Mutating a nanobody against a B12-binding domain

The target is a B12-binding domain-containing protein from Methanosarcinaceae.

Target sequence: MSKEEMLKELSDAVISCKKDAVIAAVEKARSEGIPPAEIIEKGLAAGMNEVGILFERGKLFLPHVMMAAGAMEAGVNLLEADLPKDSVSKKLGVIVNGTV

Starting nanobody, numbered sequentially along the chain: EVQLAESGGGLVEPGGSLRLSCAASGRISDDYNLGWGRQAPGKQRELVATIVFQGYTGYVDSVKGRFTISRDNAKNTVYLQMNSLKPEDTAVYYCNALSVPSASGIYESWGQGTQVTVSS

Predicted starting complex, target first:
């Protein structure tokens, strides 16, 4: 399976709101050597961006968006379990350096 | 691959109620959002209610509190209970199935439509 196919598998799993599929796709991509940052950005977040486009177009409503976000979170949490906490937090860009 | 058949439309006075039904044929997987759209004269079709397989519902603001979507997965059927109907609800109502992707893409299916007319 190519890197591009694994990244699409990740994004499709997020779009379909399937936590177990996200977890399996993350494990596969990681075992094939795809860096965690790339799994998050080009796989999981790319899927979430597509959900956002569908939401803007009126094809999805808020419950789907929330479930897709939950599926993505499951994948990110799996990657955090294997990485130093600081590197994942910096990659998400949310909290470590912006908290006062 | 999913085929959708609506029923329950009709003529009703303002303030009245109707219940639409949609029978789906084929396999409805957990990947499908089911819903109802409507097309008023001269307007584009819009999705107005959706239900995900986990049971969460979404509505456009114009129907919140008046319309209730539900699904019976054992019967492959989705319903739209429409209460407190207004002339502005007059439209052809379409059952909708959106297959969010598992492998190859996003597929959307619409039924043939059932007319709802709210007129005094």

All structures and binding effects here are computed, and none has been tested experimentally.

The nanobody's Glu108, in CDR3, rests against target Lys59 and forms a salt bridge with it. Is the Glu108 to Leu variant worth synthesizing for tighter binding?

Prediction: No, it probably binds worse than the starting design, which remains the current lead. The variant cannot be placed reliably on the target, plausibly because leucine has no charge to pair with the lysine.

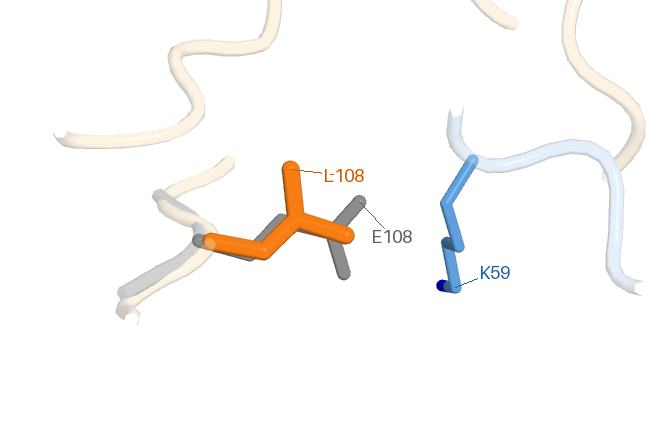
Glu108 to Leu, overlaid on the lead's pose near target Lys59, with the old side chain gray, the new one orange and target residues blue. The close-ups each come from a single predicted structure, whose polar contacts are dashed; a bond that most other predictions lack is treated as absent in the text.

Pro101, in CDR3, grazes target Asp12 and Ser16. In what direction, if any, would Pro101 to Asn move binding?

Prediction: It stays about where it is. The variant's pose is uncertain, but proline's ring seems dispensable and a neutral amide no better.

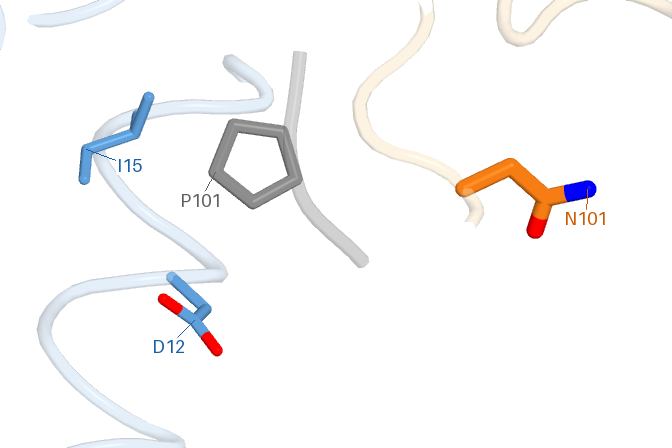
Pro101 to Asn, overlaid on the lead's pose near target Asp12 and Ile15.

Asp31, in CDR1, makes a salt bridge with target Lys18. What verdict describes the binding consequence of Asp31 to Thr?

Prediction: None. No dependable pose emerges, yet removing the charge costs little, suggesting that this bridge is not essential.

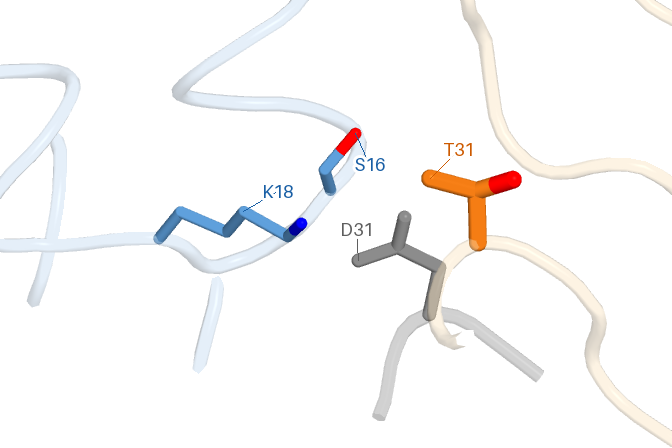
Asp31 to Thr, with target Ser16 and Lys18.

Is Asp31 to Gly, at that same partner of target Lys18, worth making?

Prediction: No, binding is likely weaker, and the pose is again unresolved. Since threonine is tolerated, the cause may be glycine's flexibility or missing side chain more than the lost charge.

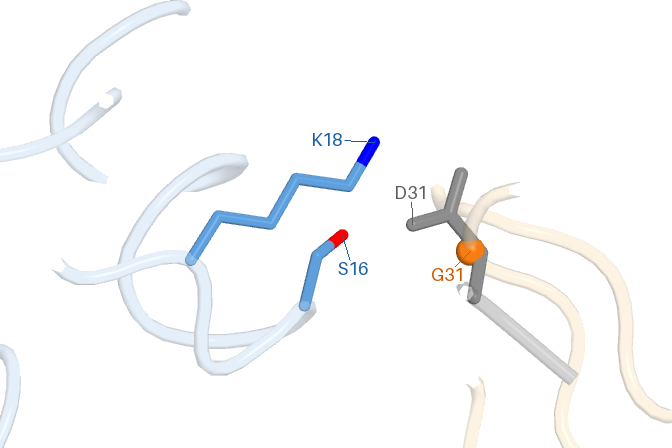
Asp31 to Gly, with target Ser16 and Lys18.

Leu98, in CDR3, lies against target Lys59. Which way would Leu98 to Gln move binding?

Prediction: Downward, with no trustworthy pose. Lysine has a long hydrocarbon stem, which leucine probably covers better than a polar amide does.

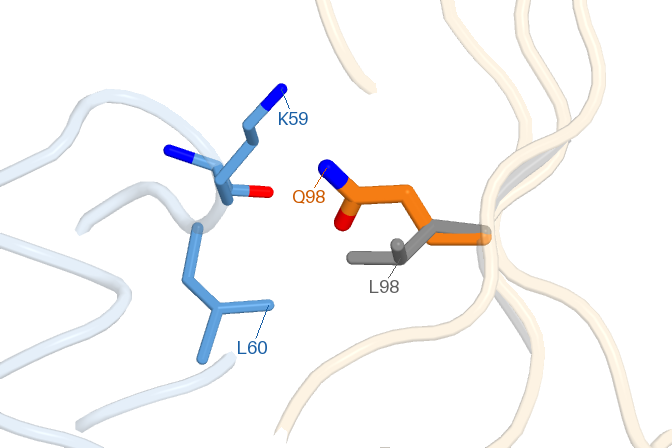
Leu98 to Gln, overlaid on the lead's pose near target Lys59 and Leu60.

Ser104, in CDR3, has no consistent contact with the target. What is the effect of Ser104 to Val on binding?

Prediction: Negligible. Valine makes no lasting contact either. Elsewhere, Pro101 settles against target Ser16 while Gln54 leaves target Met67, shifts that may offset each other.

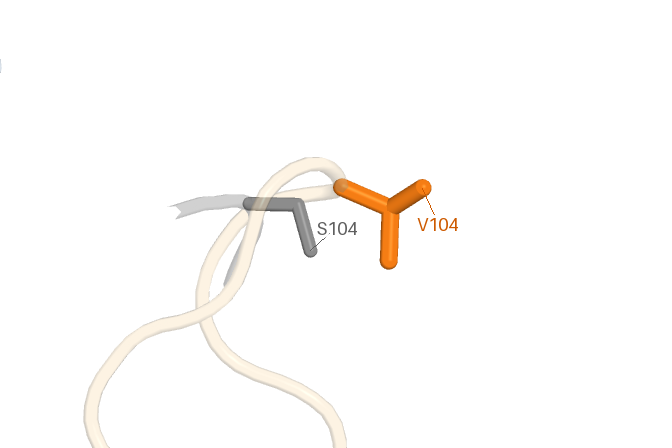
Ser104 to Val, with no target residue close enough to draw.

Pro101 sits at the fringe of target Asp12 and Ser16. Does Pro101 to Lys merit synthesis?

Prediction: Yes, it likely binds far better, and it becomes the current lead. Lys101 only brushes target Asp12, Ile15 and Ser16, but the loop gains packing: Val100 on target Leu54, and Ala103 on target Glu50. Since neutral asparagine brings no gain, attraction toward Asp12 may help seat the loop, although no salt bridge appears.

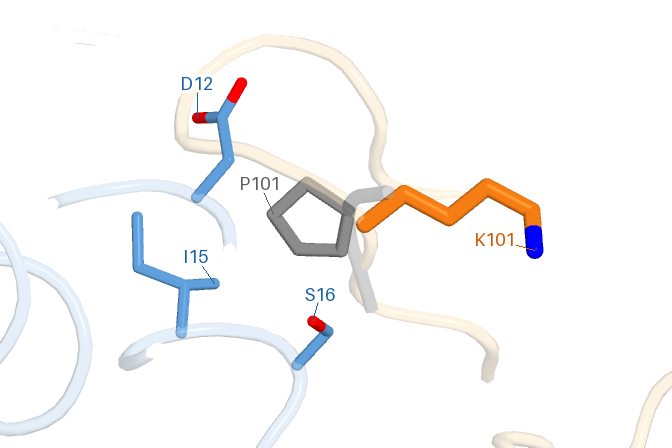
Pro101 to Lys, with target Asp12, Ile15 and Ser16.

Tyr32, in CDR1, makes no regular contact with the target. Would Tyr32 to Trp move binding up or down from the new lead?

Prediction: Neither, to any real degree. The larger ring also finds no partner, which may explain the indifference, though Val100 loses its contact with target Leu54.

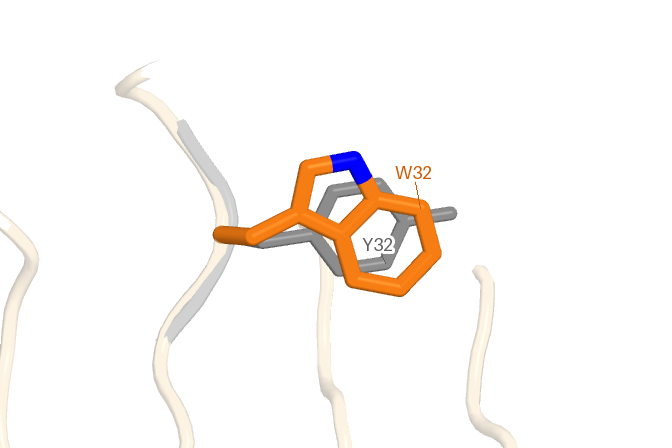
Tyr32 to Trp, with no target residue near enough to show.

Asn33, in CDR1, hydrogen-bonds to target His64. Which word sums up binding after Asn33 to Tyr?

Prediction: Decline, and a large one. The model finds no convincing pose. A bulky ring probably cannot fit where the short amide reaches the histidine.

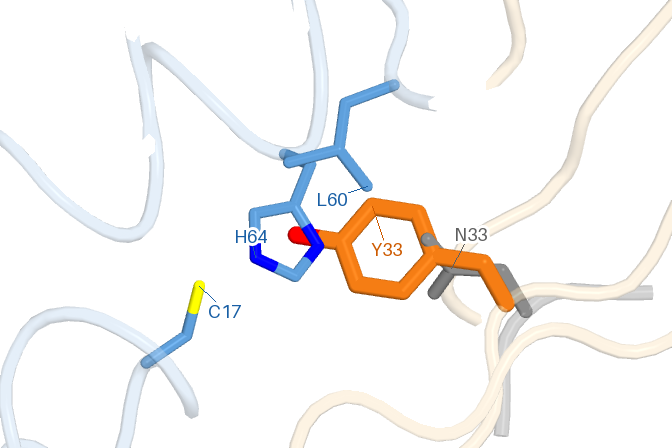
Asn33 to Tyr, overlaid on the lead's pose near target Cys17, Leu60 and His64.

The lead's Lys101 lightly touches target Asp12, Ile15 and Ser16. Is Lys101 to Glu worth synthesizing?

Prediction: No, it probably binds far worse. Glutamate only skims Asp12, Tyr56 loses target Pro63, and Leu98 loses target Lys59. Target Lys18 trades its salt bridge with the nanobody's Asp30 for one with Asp31. Repulsion from Asp12 would fit the pattern at position 101, where a positive charge fares best.

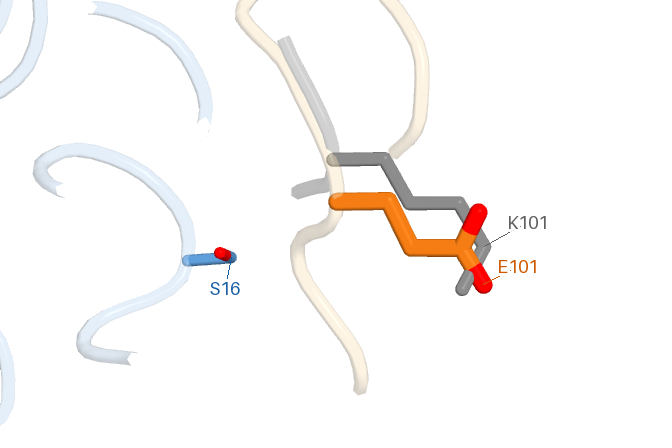
Lys101 to Glu, with target Ser16.

Thr50, in CDR2, packs against target Phe61. Where would Thr50 to Tyr take binding?

Prediction: Sharply downward, with no reliable placement. Aromatic rings can stack, but Phe61 already contacts framework residues Leu47 and Val60 of the nanobody, likely leaving little room for tyrosine.

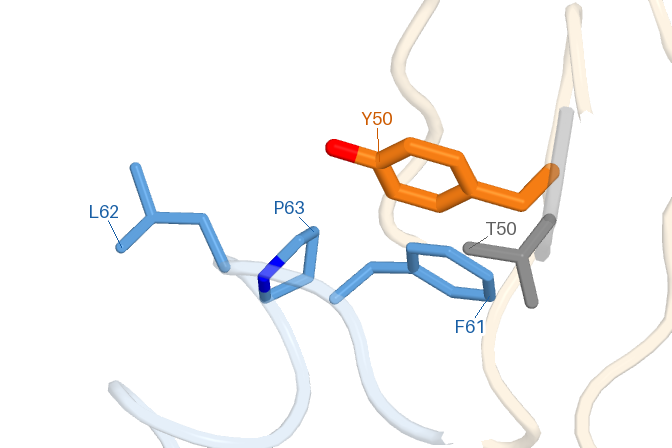
Thr50 to Tyr, with target Phe61, Leu62 and Pro63.

Asn33 is the hydrogen-bond partner of target His64. What is the verdict on binding for Asn33 to Met?

Prediction: Decline, by a wide margin. Methionine leans on target Leu60 and the hydrogen bond disappears. Tyr56, Leu98 and Val100 also lose their packing on target Pro63, Lys59 and Leu54, respectively. Together with the tyrosine result, this suggests the site needs a compact polar side chain.

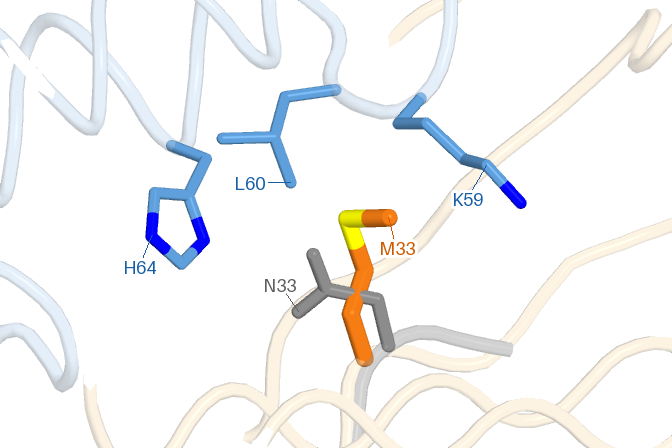
Asn33 to Met, with target Lys59, Leu60 and His64.

In the current lead, Glu108 still pairs with target Lys59. Would Glu108 to Asp be worth making?

Prediction: No, weaker binding is expected. The salt bridge survives, Asp31 gains one with target Lys18, and Val100 meets target His64. However, Val100 leaves target Leu54 and Ala103 leaves target Glu50. The shorter acid may keep its partner only by pulling CDR3 out of position.

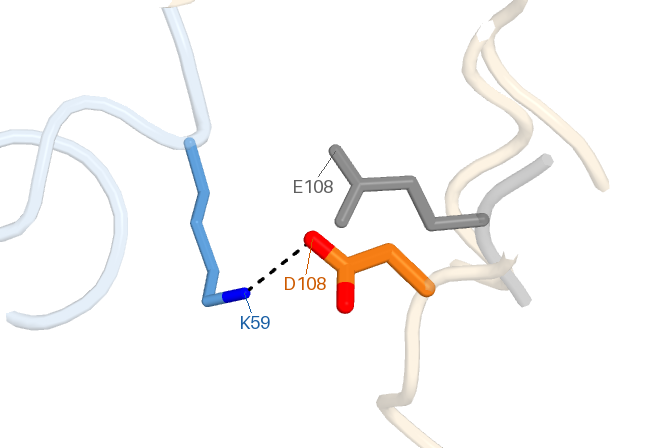
Glu108 to Asp, with target Lys59.

Ser102, in CDR3, nestles against target Asp12. In what direction would Ser102 to Met shift binding?

Prediction: Steeply downward. No pose can be assigned with confidence; a long, nonpolar side chain probably suits this close approach to an acid poorly.

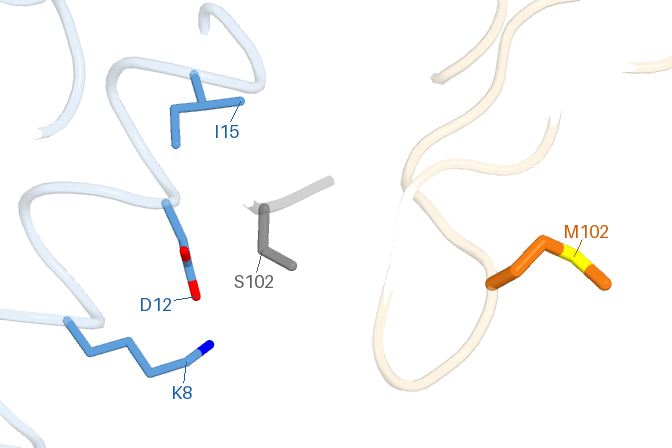
Ser102 to Met, overlaid on the lead's pose near target Lys8, Asp12 and Ile15.

At that same contact with target Asp12, what verdict describes the binding effect of Ser102 to Thr?

Prediction: Decline, though less severe than with methionine. Threonine still touches Asp12, so the contacts do not explain the drop. Even one extra methyl group may crowd the site.

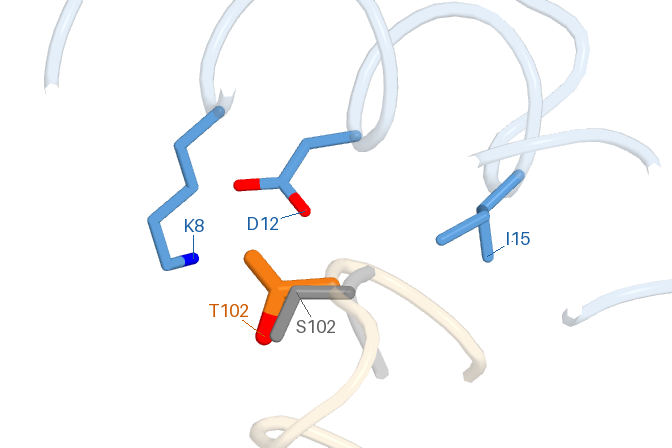
Ser102 to Thr, with target Lys8, Asp12 and Ile15.

Thr57, in CDR2, makes glancing contact with target Pro63. Is Thr57 to Ala worth synthesizing?

Prediction: Yes, it likely binds better, and it joins Lys101 in the current lead. Alanine's own contact remains faint, but Val52 now packs against Pro63 while Tyr56 lets go of target Met67. The benefit may be indirect, with a smaller side chain letting CDR2 settle differently.

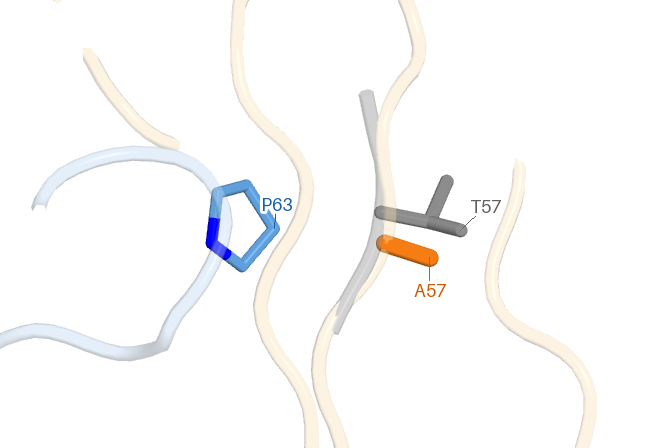
Thr57 to Ala, with target Pro63.

Val52, in CDR2, now rests on target Pro63 and Met67. Which way, if any, would Val52 to Thr move binding?

Prediction: Downward. Threonine keeps both contacts and adds target His64, while Phe53 and Tyr56 reach Met67. Despite these additions, replacing a methyl with a hydroxyl is probably costly against such a nonpolar patch.

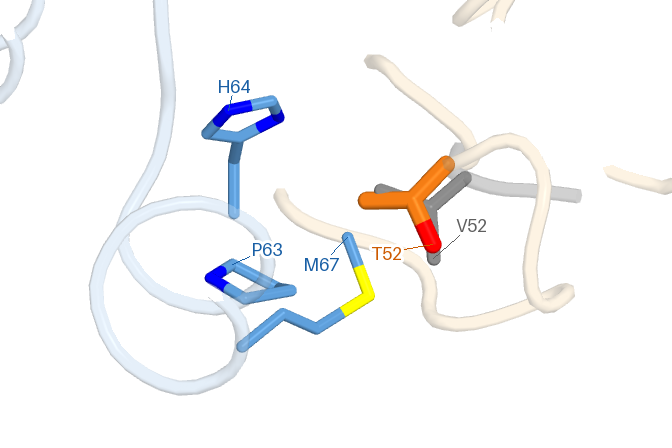
Val52 to Thr, with target Pro63, His64 and Met67.

Ala103, in CDR3, sits against target Glu50. What does Ala103 to Pro do to binding?

Prediction: Decline, a severe one. Proline leaves Glu50 and merely grazes target Lys8 and Asp12, and Val52 loses target Pro63. Its constrained backbone likely redirects the loop.

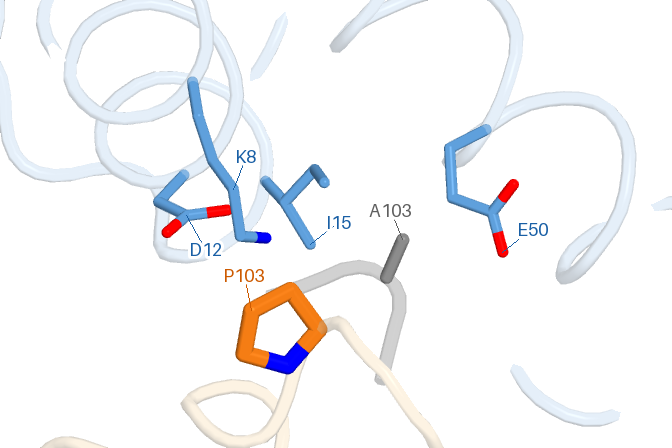
Ala103 to Pro, with target Lys8, Asp12, Ile15 and Glu50.

The best design overall carries Pro101 to Lys and Thr57 to Ala. It is predicted to bind far better than the starting nanobody, with moderate confidence in the modelled interface.

Final sequence: EVQLAESGGGLVEPGGSLRLSCAASGRISDDYNLGWGRQAPGKQRELVATIVFQGYAGYVDSVKGRFTISRDNAKNTVYLQMNSLKPEDTAVYYCNALSVKSASGIYESWGQGTQVTVSS

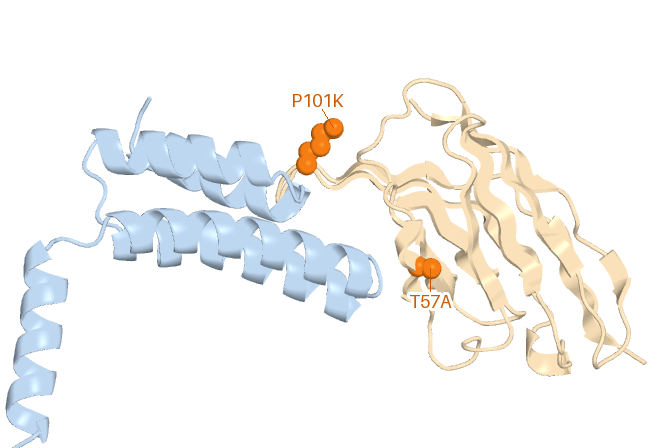
The whole final complex, with the target pale blue, the nanobody pale orange and the mutated side chains as orange spheres.

What does this target want from a binder? The predictions favor a compact polar Asn33 for target His64, a small Thr50 against target Phe61, and nonpolar Val52 on target Pro63 and Met67, with alanine nearby at 57. Target Lys59 is best served by Leu98 for packing and the full length of Glu108 for a salt bridge. Along CDR3, they favor a positive residue at 101 near target Asp12, followed by small Ser102 and Ala103.

Other modelled contacts, whose residues were never mutated, complete the interface: Leu47 and Val60 on target Phe61, Gln54 on target Met67, Tyr56 on target Pro63, Val100 on target Ile15 and Leu54, and Ile106 on target Leu54.

The predictions argue against added bulk at binder positions 33, 50 and 102, polar replacements at 52 and 98, an acid at 101, a shorter or uncharged residue at 108, glycine at 31 and proline at 103. Larger side chains at 32 and 104, which make no lasting target contact, offer no expected gain.